# Designing a helical minibinder against a Nudix hydrolase domain

The target is a Nudix hydrolase domain-containing protein, and the site on it mixes charge with small patches of nonpolar surface. A helix presents glutamates, a lysine, an arginine and a tyrosine, while nearby loops offer proline and valines among polar and acidic residues. A binder has to cover the nonpolar parts while compensating any charged groups it removes from water.

Target sequence: MGYIMDLRKVVGSRPLLMVAANVILLDSENRLLLQLRTDNNCWALSGGSLEIDETLEEAAKREVYEETGLVVNELTLFHTFSGKEFYYEYPNGDQVYNVVSTYICRDYEGELNPDPVEVKDLRFFSLDELPSEISPPERPIIERFLKLYHTK

Starting binder sequence: MLTREEQKALREKIKEIVEVFYELILSGKGTEETEELLKQAKYLAWKFNMALKNNESFDEILEEREESLEKVFAYYEKVKQ

Computed backbone of the complex, before any changes:
Amino acid sequence: MGYIMDLRKVVGSRPLLMVAANVILLDSENRLLLQLRTDNNCWALSGGSLEIDETLEEAAKREVYEETGLVVNELTLFHTFSGKEFYYEYPNGDQVYNVVSTYICRDYEGELNPDPVEVKDLRFFSLDELPSEISPPERPIIERFLKLYHTK
Amino acid sequence: MLTREEQKALREKIKEIVEVFYELILSGKGTEETEELLKQAKYLAWKFNMALKNNESFDEILEEREESLEKVFAYYEKVKQ
Repeated sequence: MGYIMDLRKVVGSRPLLMVAANVILLDSENRLLLQLRTDNNCWALSGGSLEIDETLEEAAKREVYEETGLVVNELTLFHTFSGKEFYYEYPNGDQVYNVVSTYICRDYEGELNPDPVEVKDLRFFSLDELPSEISPPERPIIERFLKLYHTK
Repeated sequence: MLTREEQKALREKIKEIVEVFYELILSGKGTEETEELLKQAKYLAWKFNMALKNNESFDEILEEREESLEKVFAYYEKVKQ
């Protein structure tokens, strides 16, 4: 059981800060890896919550491995996102403000092996042809990345 | 203290356990205990894989995660065929 779920048992639904890491993972053709989530049927970046004893880089690497099977060799910090735009209220009433460190990964190894429970599909997309059903919390993250990509 | 060969065997065993727990959940036979121990088993698999990749001993993992490892293996023995 994760850190946030354990804490909820004590504090209830009041707003919490949730620290997370996710990864913009790009292949040699500069295509972005996205996963189609079983829980909401939206395309998302690989990532998840920071556990108590992890660095953000460790959390990013672990989540990529667990969700996709890929082993990250190098990460570069892209940006840390926070504030009102990253508020979310779960259907059960739980409230969070996400603090998300997003990394870029171009150096990884292994073959795609999606988590059979949490991931419906795992696919590399051309940056010019991203799917429309991107998970809402990740839209501003991806938009900021694309803005820099297009100004190069 | 495990030998290099024993460490590789343990990593492979944990990966097998993860697959068994996945199958319990996907077949509808999983419980809340299955989900919790799957999470623990996946974490162990990741830690062992990274230690092997980095040529590091499992000693710290085994010391820090002794209880987790024991619970995962006990549950595996209970549910395996």

All complexes described here are computer models, and the binding outcomes drawn from them are predictions, with nothing measured.

The starting binder has three helices. From the first, Tyr22, Ile25 and Leu26 meet the target loop carrying Asp115, Pro116 and Val117. From the second, Lys42, Tyr43, Trp46 and Asn49 lie along the target helix between Glu58 and Glu66. Each variant makes one mutation in the binder and is compared with the parent sequence, meaning the best design up to that point.

## Lys53Asn

Predicted affinity is lower with Lys53Asn. On the binder's second helix, Lys53 rests against target Val71 and hydrogen bonds to target Asn73, whereas asparagine keeps no steady contact. The shorter side chain probably cannot reach this loop, so the parent sequence keeps lysine.

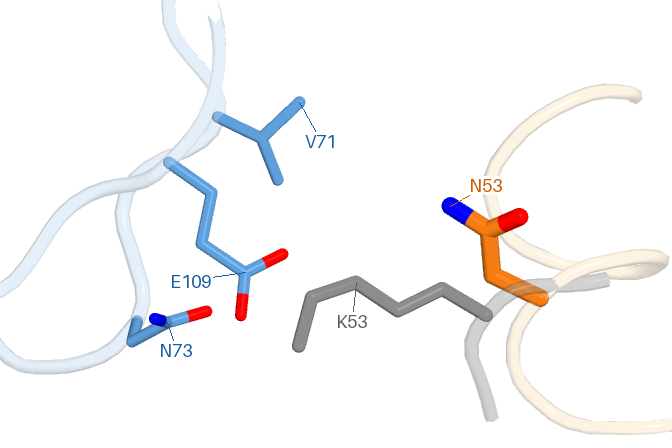
Lys53Asn beside target Val71, Asn73 and Glu109, with the old side chain in gray, the new one in orange and target residues in blue. Throughout, dashed lines are the polar contacts of just the one model drawn; the discussion ignores those that don't recur across predictions.

## Lys42Asn

Lys42Asn gives much lower predicted affinity. Lys42, on the binder's second helix, packs against target Glu66 and forms a salt bridge with target Asp115, linking the helix and loop portions of the site. With asparagine, the binder cannot be placed reliably. A short, neutral amide presumably lacks the reach and charge for this acidic spot.

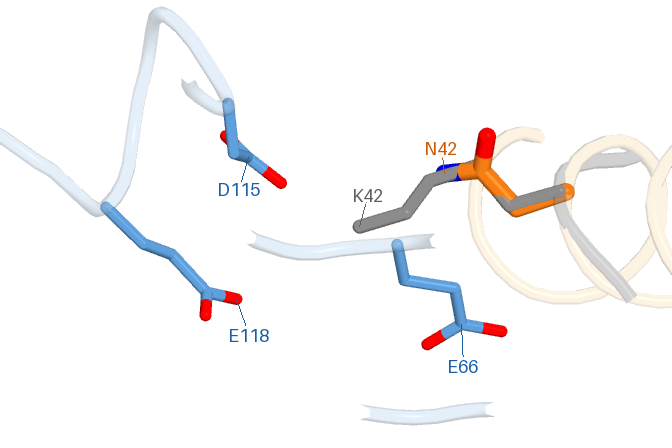
The Lys42Asn variant laid onto the parent's pose, near target Glu66, Asp115 and Glu118.

## Lys42Ala

With Lys42Ala, predicted affinity is again far lower, and no dependable pose emerges. A methyl group can replace neither the packing against target Glu66 nor the salt bridge to Asp115. Since alanine suits helices well, the loss more likely reflects missing interactions than a weakened binder helix.

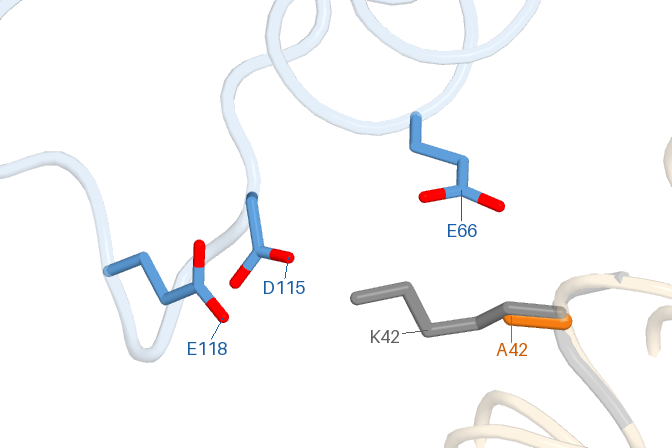
Lys42Ala superimposed on the parent's pose, with target Glu66, Asp115 and Glu118.

## Trp46Tyr

Trp46Tyr leaves predicted affinity about the same. Trp46, on the binder's second helix, lies across target Glu58, Lys61, Arg62 and Tyr65, where the long side chains offer nonpolar surface to an aromatic ring. Tyrosine keeps these contacts except Glu58, and binder Met50 gains contact with target Val71. The changes may offset each other, and tryptophan stays.

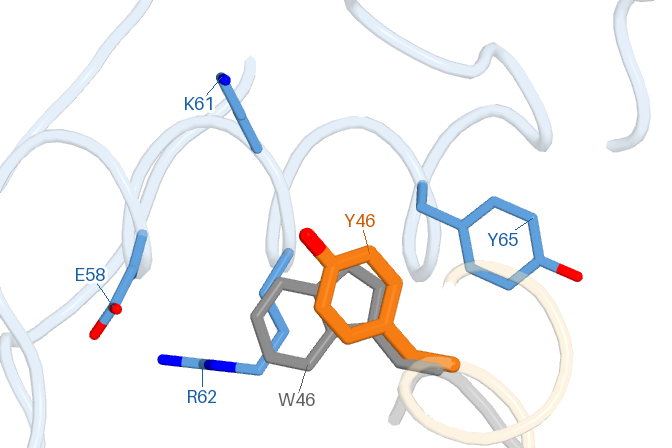
Trp46Tyr against target Glu58, Lys61, Arg62 and Tyr65.

## Lys42Glu

Predicted affinity is far lower for Lys42Glu, and the modelled placement becomes unreliable. The mutation removes the binder's salt bridge to target Asp115 and would put a carboxylate near both that residue and Glu66. Repulsion is plausible, although the neutral replacements show that losing lysine is already enough for a large drop.

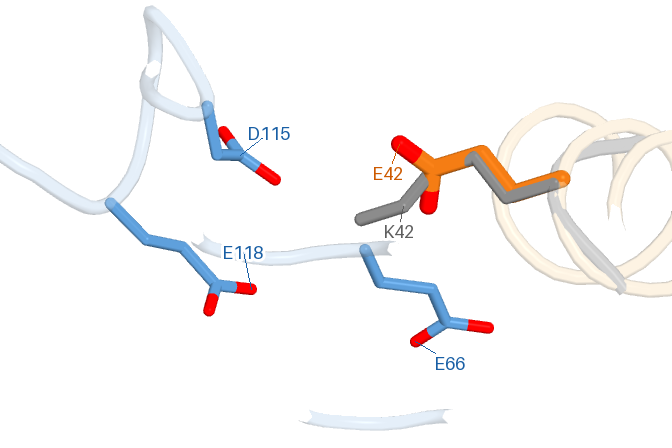
Lys42Glu overlaid on the parent's pose, next to target Glu66, Asp115 and Glu118.

## Tyr22Trp

Tyr22Trp makes predicted affinity much lower. From the binder's first helix, Tyr22 hydrogen bonds to target Asp115 and packs along Asp115, Pro116 and Val117. The tryptophan variant yields no trustworthy pose. Its larger ring may not fit against the loop, and it lacks the hydroxyl that tyrosine can offer the aspartate.

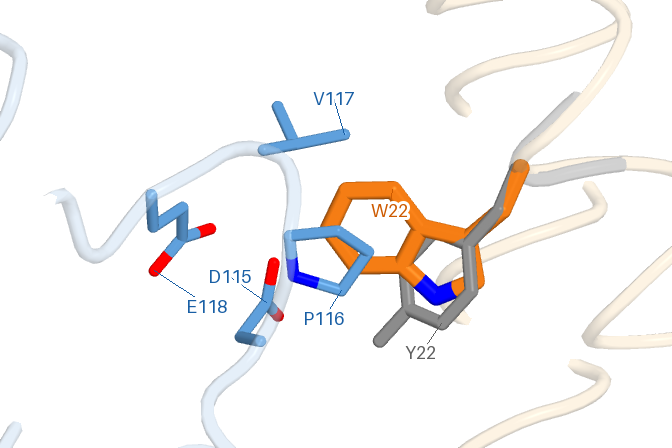
Tyr22Trp placed on the parent's pose, beside target Asp115, Pro116, Val117 and Glu118.

## Leu26Tyr

The Leu26Tyr variant has much lower predicted affinity. Binder Leu26, a turn beyond Tyr22, makes nonpolar contact with target Pro116 and Val117. With tyrosine, the complex no longer models convincingly. A long, rigid ring with a polar tip may be too much for a space that leucine fills.

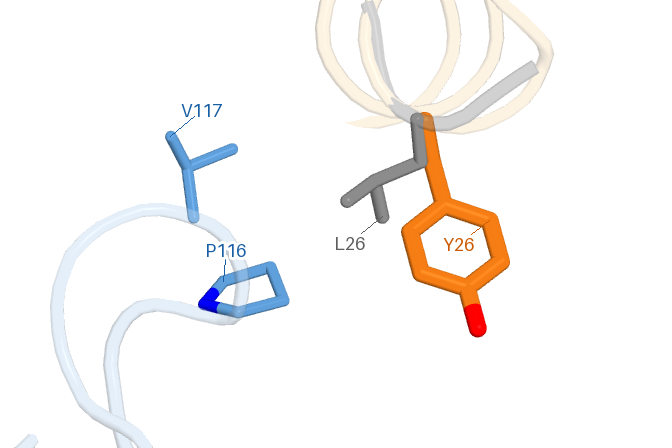
Leu26Tyr laid onto the parent's pose, facing target Pro116 and Val117.

## Lys42Arg

For Lys42Arg, predicted affinity is far lower. Arginine keeps the positive charge that binder Lys42 brings to target Glu66 and Asp115, yet gives no reliable pose. Charge alone therefore seems insufficient: the broad, flat guanidinium group may not fit where lysine's compact ammonium group does.

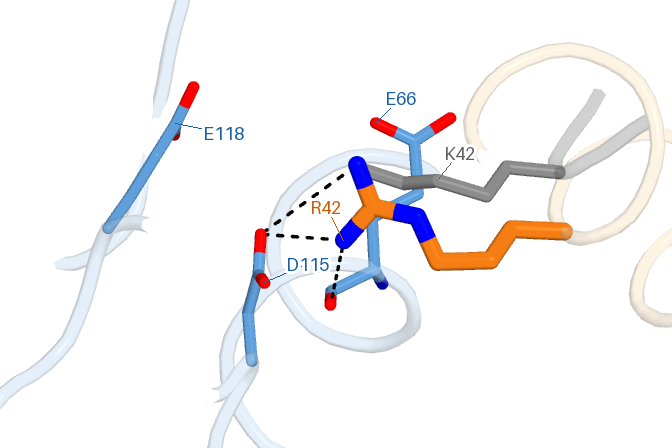
Lys42Arg near target Glu66, Asp115 and Glu118.

## Tyr22Lys

Tyr22Lys results in lower predicted affinity. The binder's new lysine forms a salt bridge with target Asp115 in place of tyrosine's hydrogen bond and still touches Asp115 and Val117, but loses Pro116. The proline contact may be worth more than an added charge pair, particularly as binder Lys42 already pairs with Asp115 in the parent sequence.

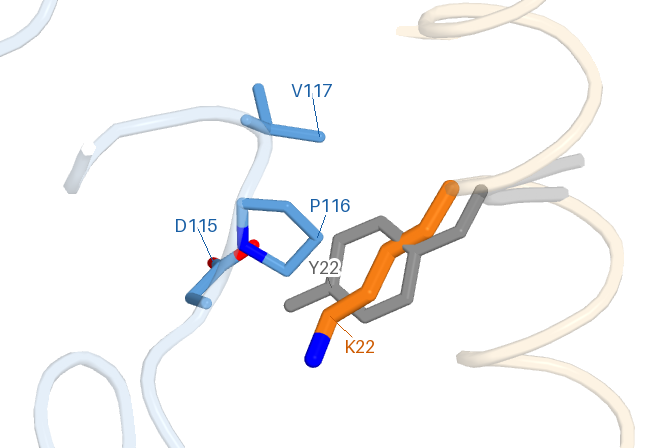
Tyr22Lys at the target loop containing Asp115, Pro116 and Val117.

## Arg65Lys

Predicted affinity is essentially unchanged by Arg65Lys. Arg65, on the binder's third helix, forms a salt bridge with target Asp53, away from the main site. Lysine makes no steady contact, and binder Lys39 also loses its contact with target Met1. These peripheral interactions appear to contribute little, and the mutation is not carried forward.

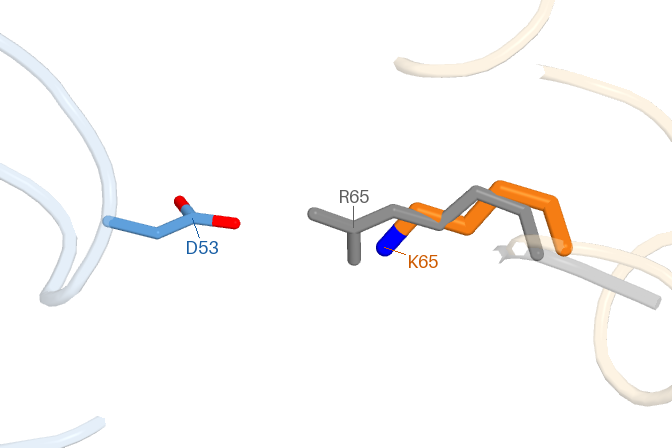
Arg65Lys with target Asp53.

## Tyr22Gln

Predicted affinity is higher with Tyr22Gln. Like tyrosine, the binder's glutamine hydrogen bonds to target Asp115 and packs against Pro116 and Val117, though it no longer packs on Asp115 itself. Elsewhere, binder Lys39 loses contact with target Met1.

The contacts alone do not explain the gain. One reading is that a slim, neutral side chain fits this loop more easily than an aromatic ring while keeping the proline contact that lysine loses. This variant becomes the parent sequence.

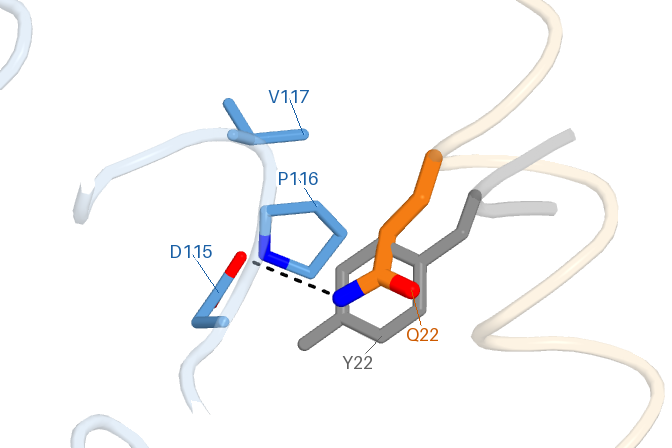
Tyr22Gln beside target Asp115, Pro116 and Val117.

## Arg11Glu

Arg11Glu has about the same predicted affinity as the parent sequence. Neither side chain at this position on the binder's first helix holds a steady contact with the target, which is consistent with the tolerance of a charge reversal in this pose. Arginine is retained.

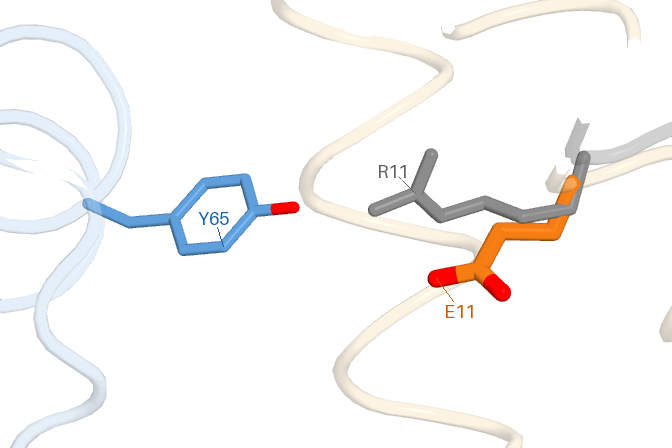
Arg11Glu shown with target Tyr65.

## Asn49Leu

The Asn49Leu variant has higher predicted affinity. On the binder's second helix, Asn49 lies against target Tyr65; leucine instead packs on target Val71, and the pose shifts. Binder Ile25 moves from target Val117 to Pro116, binder Leu38 also reaches Pro116, and binder Glu35 meets Val117. Binder Gln22 gives up its hydrogen bond to Asp115 and its contact with Val117.

Leucine is a natural partner for valine and favors a helix more than asparagine does. The gain could come from either property or from the repacking around Pro116. The parent sequence now carries Tyr22Gln and Asn49Leu.

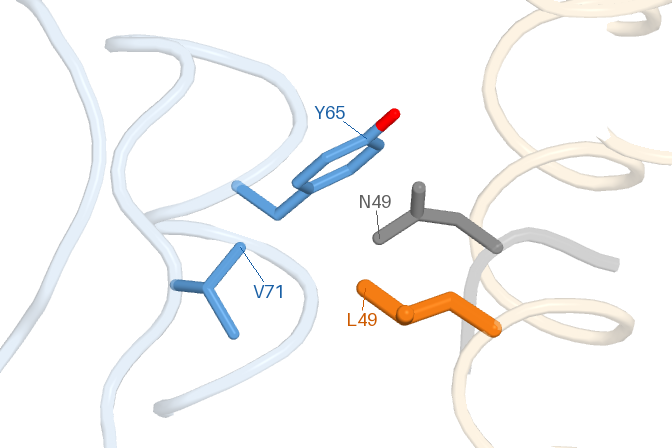
Asn49Leu with target Tyr65 and Val71.

## Trp46Phe

With Trp46Phe, predicted affinity is much lower. In the current parent sequence, binder Trp46 covers target Lys61, Arg62 and Tyr65, while phenylalanine gives no credible pose. Tryptophan and tyrosine both carry a polar group that phenylalanine lacks, which may matter on this charged surface. However, tyrosine was tested before the pose shifted, so the comparison is imperfect.

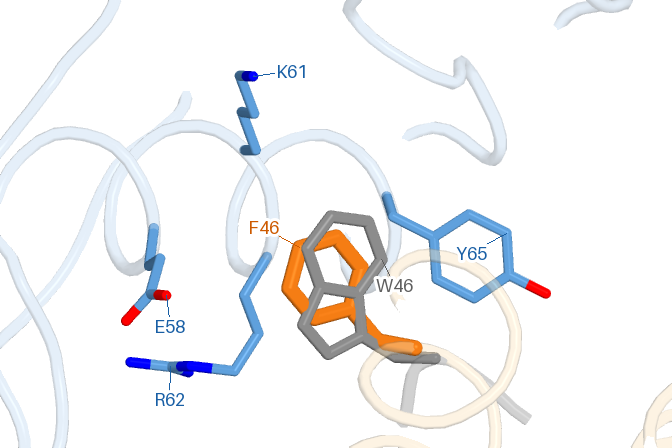
Trp46Phe by target Glu58, Lys61, Arg62 and Tyr65.

## Lys71Ala

Lys71Ala leads to lower predicted affinity, although neither residue at this position on the binder's third helix steadily touches the target. Contacts change elsewhere: binder Gln22, Ile25 and Leu26 gain target Val117, while binder Ile25 and Leu38 lose Pro116 and binder Glu35 loses Val117. This partly undoes the repacking seen with Asn49Leu and suggests that the arrangement around Pro116 is preferable. How the mutation causes the change is unclear, and lysine stays.

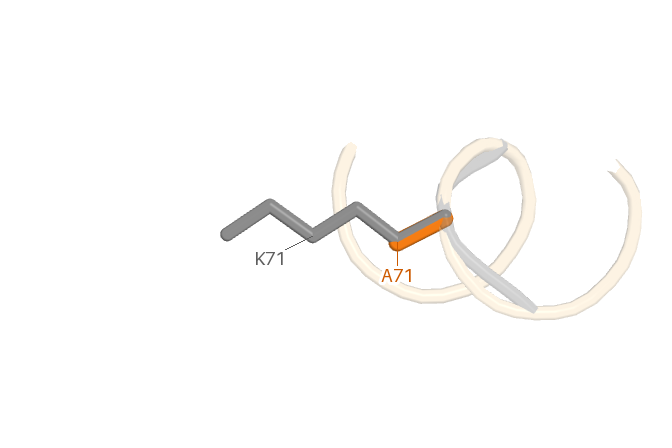
Lys71Ala with the parent binder laid onto the variant's pose and no target residue close enough to draw.

## Glu19Ala

Predicted affinity is far lower for Glu19Ala, and the binder has no well-defined placement. Glu19, on its first helix, makes no steady target contact in the parent sequence, so the interface contacts do not account for the result. It might support the binder's own structure or position neighboring side chains.

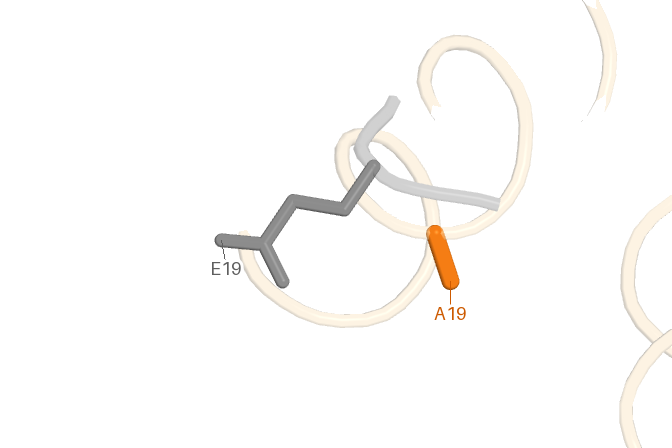
Glu19Ala superimposed on the parent's pose, with no target residue near enough to draw.

## Lys42Asp

Lys42Asp gives far lower predicted affinity. In this parent sequence, binder Lys42 bridges to target Asp115, packs against Glu66 and hydrogen bonds to the Glu66 backbone. The aspartate variant adopts a different pose, with Asp42 forming a salt bridge to target Arg106 and touching Tyr149. These contacts probably reflect displacement from an acidic site that has no use for a short, negative side chain.

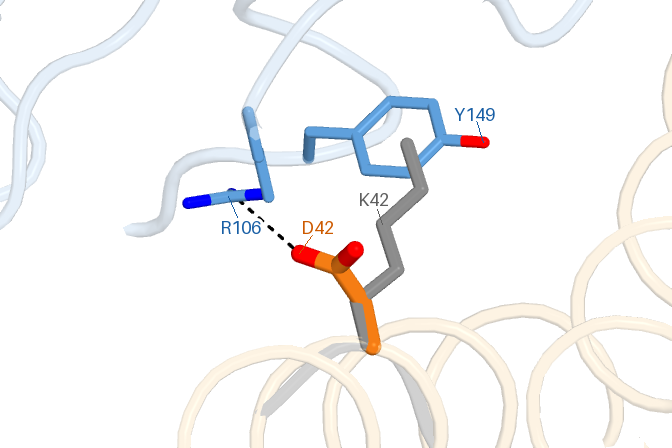
Lys42Asp with the parent binder laid onto the variant's pose, near target Arg106 and Tyr149.

## Arg65Ile

Predicted affinity is lower for Arg65Ile. In the current pose, binder Arg65 has no steady target contact, and neither does isoleucine, so direct contacts offer no explanation. Given the earlier tolerance of lysine, this position may prefer a long, positive side chain to a branched, nonpolar one. The parent sequence is kept.

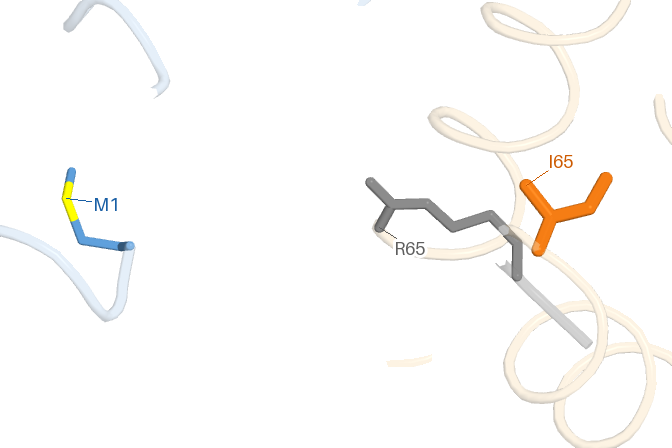
Arg65Ile shown with target Met1.

## The resulting design

The best design combines Tyr22Gln and Asn49Leu. Its predicted affinity is much higher than that of the starting binder, and its interface is modelled with confidence.

Final binder sequence: MLTREEQKALREKIKEIVEVFQELILSGKGTEETEELLKQAKYLAWKFLMALKNNESFDEILEEREESLEKVFAYYEKVKQ

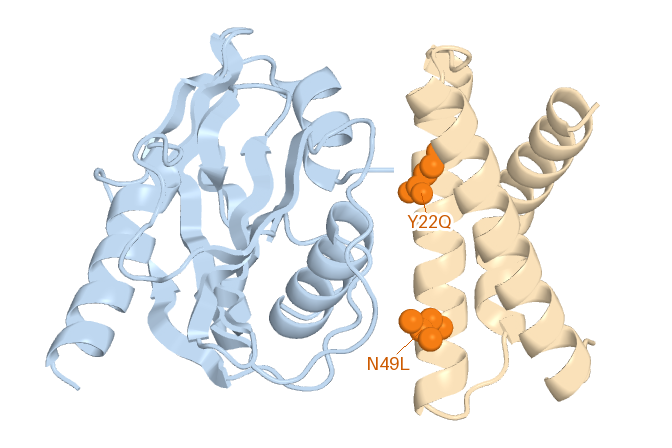
The whole final complex, with the target in pale blue, the binder in pale orange and the side chains that differ from the start as orange spheres.

## What this target wants from a binder

The predictions favor lysine at binder position 42, engaging target Glu66 and Asp115. Every replacement tried, including arginine, gives much lower predicted affinity. Along the target helix, they favor tryptophan at binder position 46 over Lys61, Arg62 and Tyr65, with tyrosine comparable in the earlier pose. Leucine at binder position 49 supplies a nonpolar partner for target Val71, and lysine is preferred to asparagine at binder position 53.

At the target loop, the models favor modestly sized side chains gathered around Pro116: binder Gln22, Ile25, Leu26 and Leu38. In the final model, Gln22 also hydrogen bonds to target Asn113. Binder Glu35 meets target Val117, binder Tyr43 meets target Arg62, and binder Ala45 and Arg11 engage target Tyr65, the latter through a hydrogen bond. The value of these supporting contacts has not been isolated.

The predictions argue against tryptophan or lysine at binder position 22, tyrosine at 26 and phenylalanine at 46. They also favor keeping binder Glu19, Lys71 and a basic residue at position 65, since mutations there can lower predicted affinity even when the original side chain has no steady contact with the target.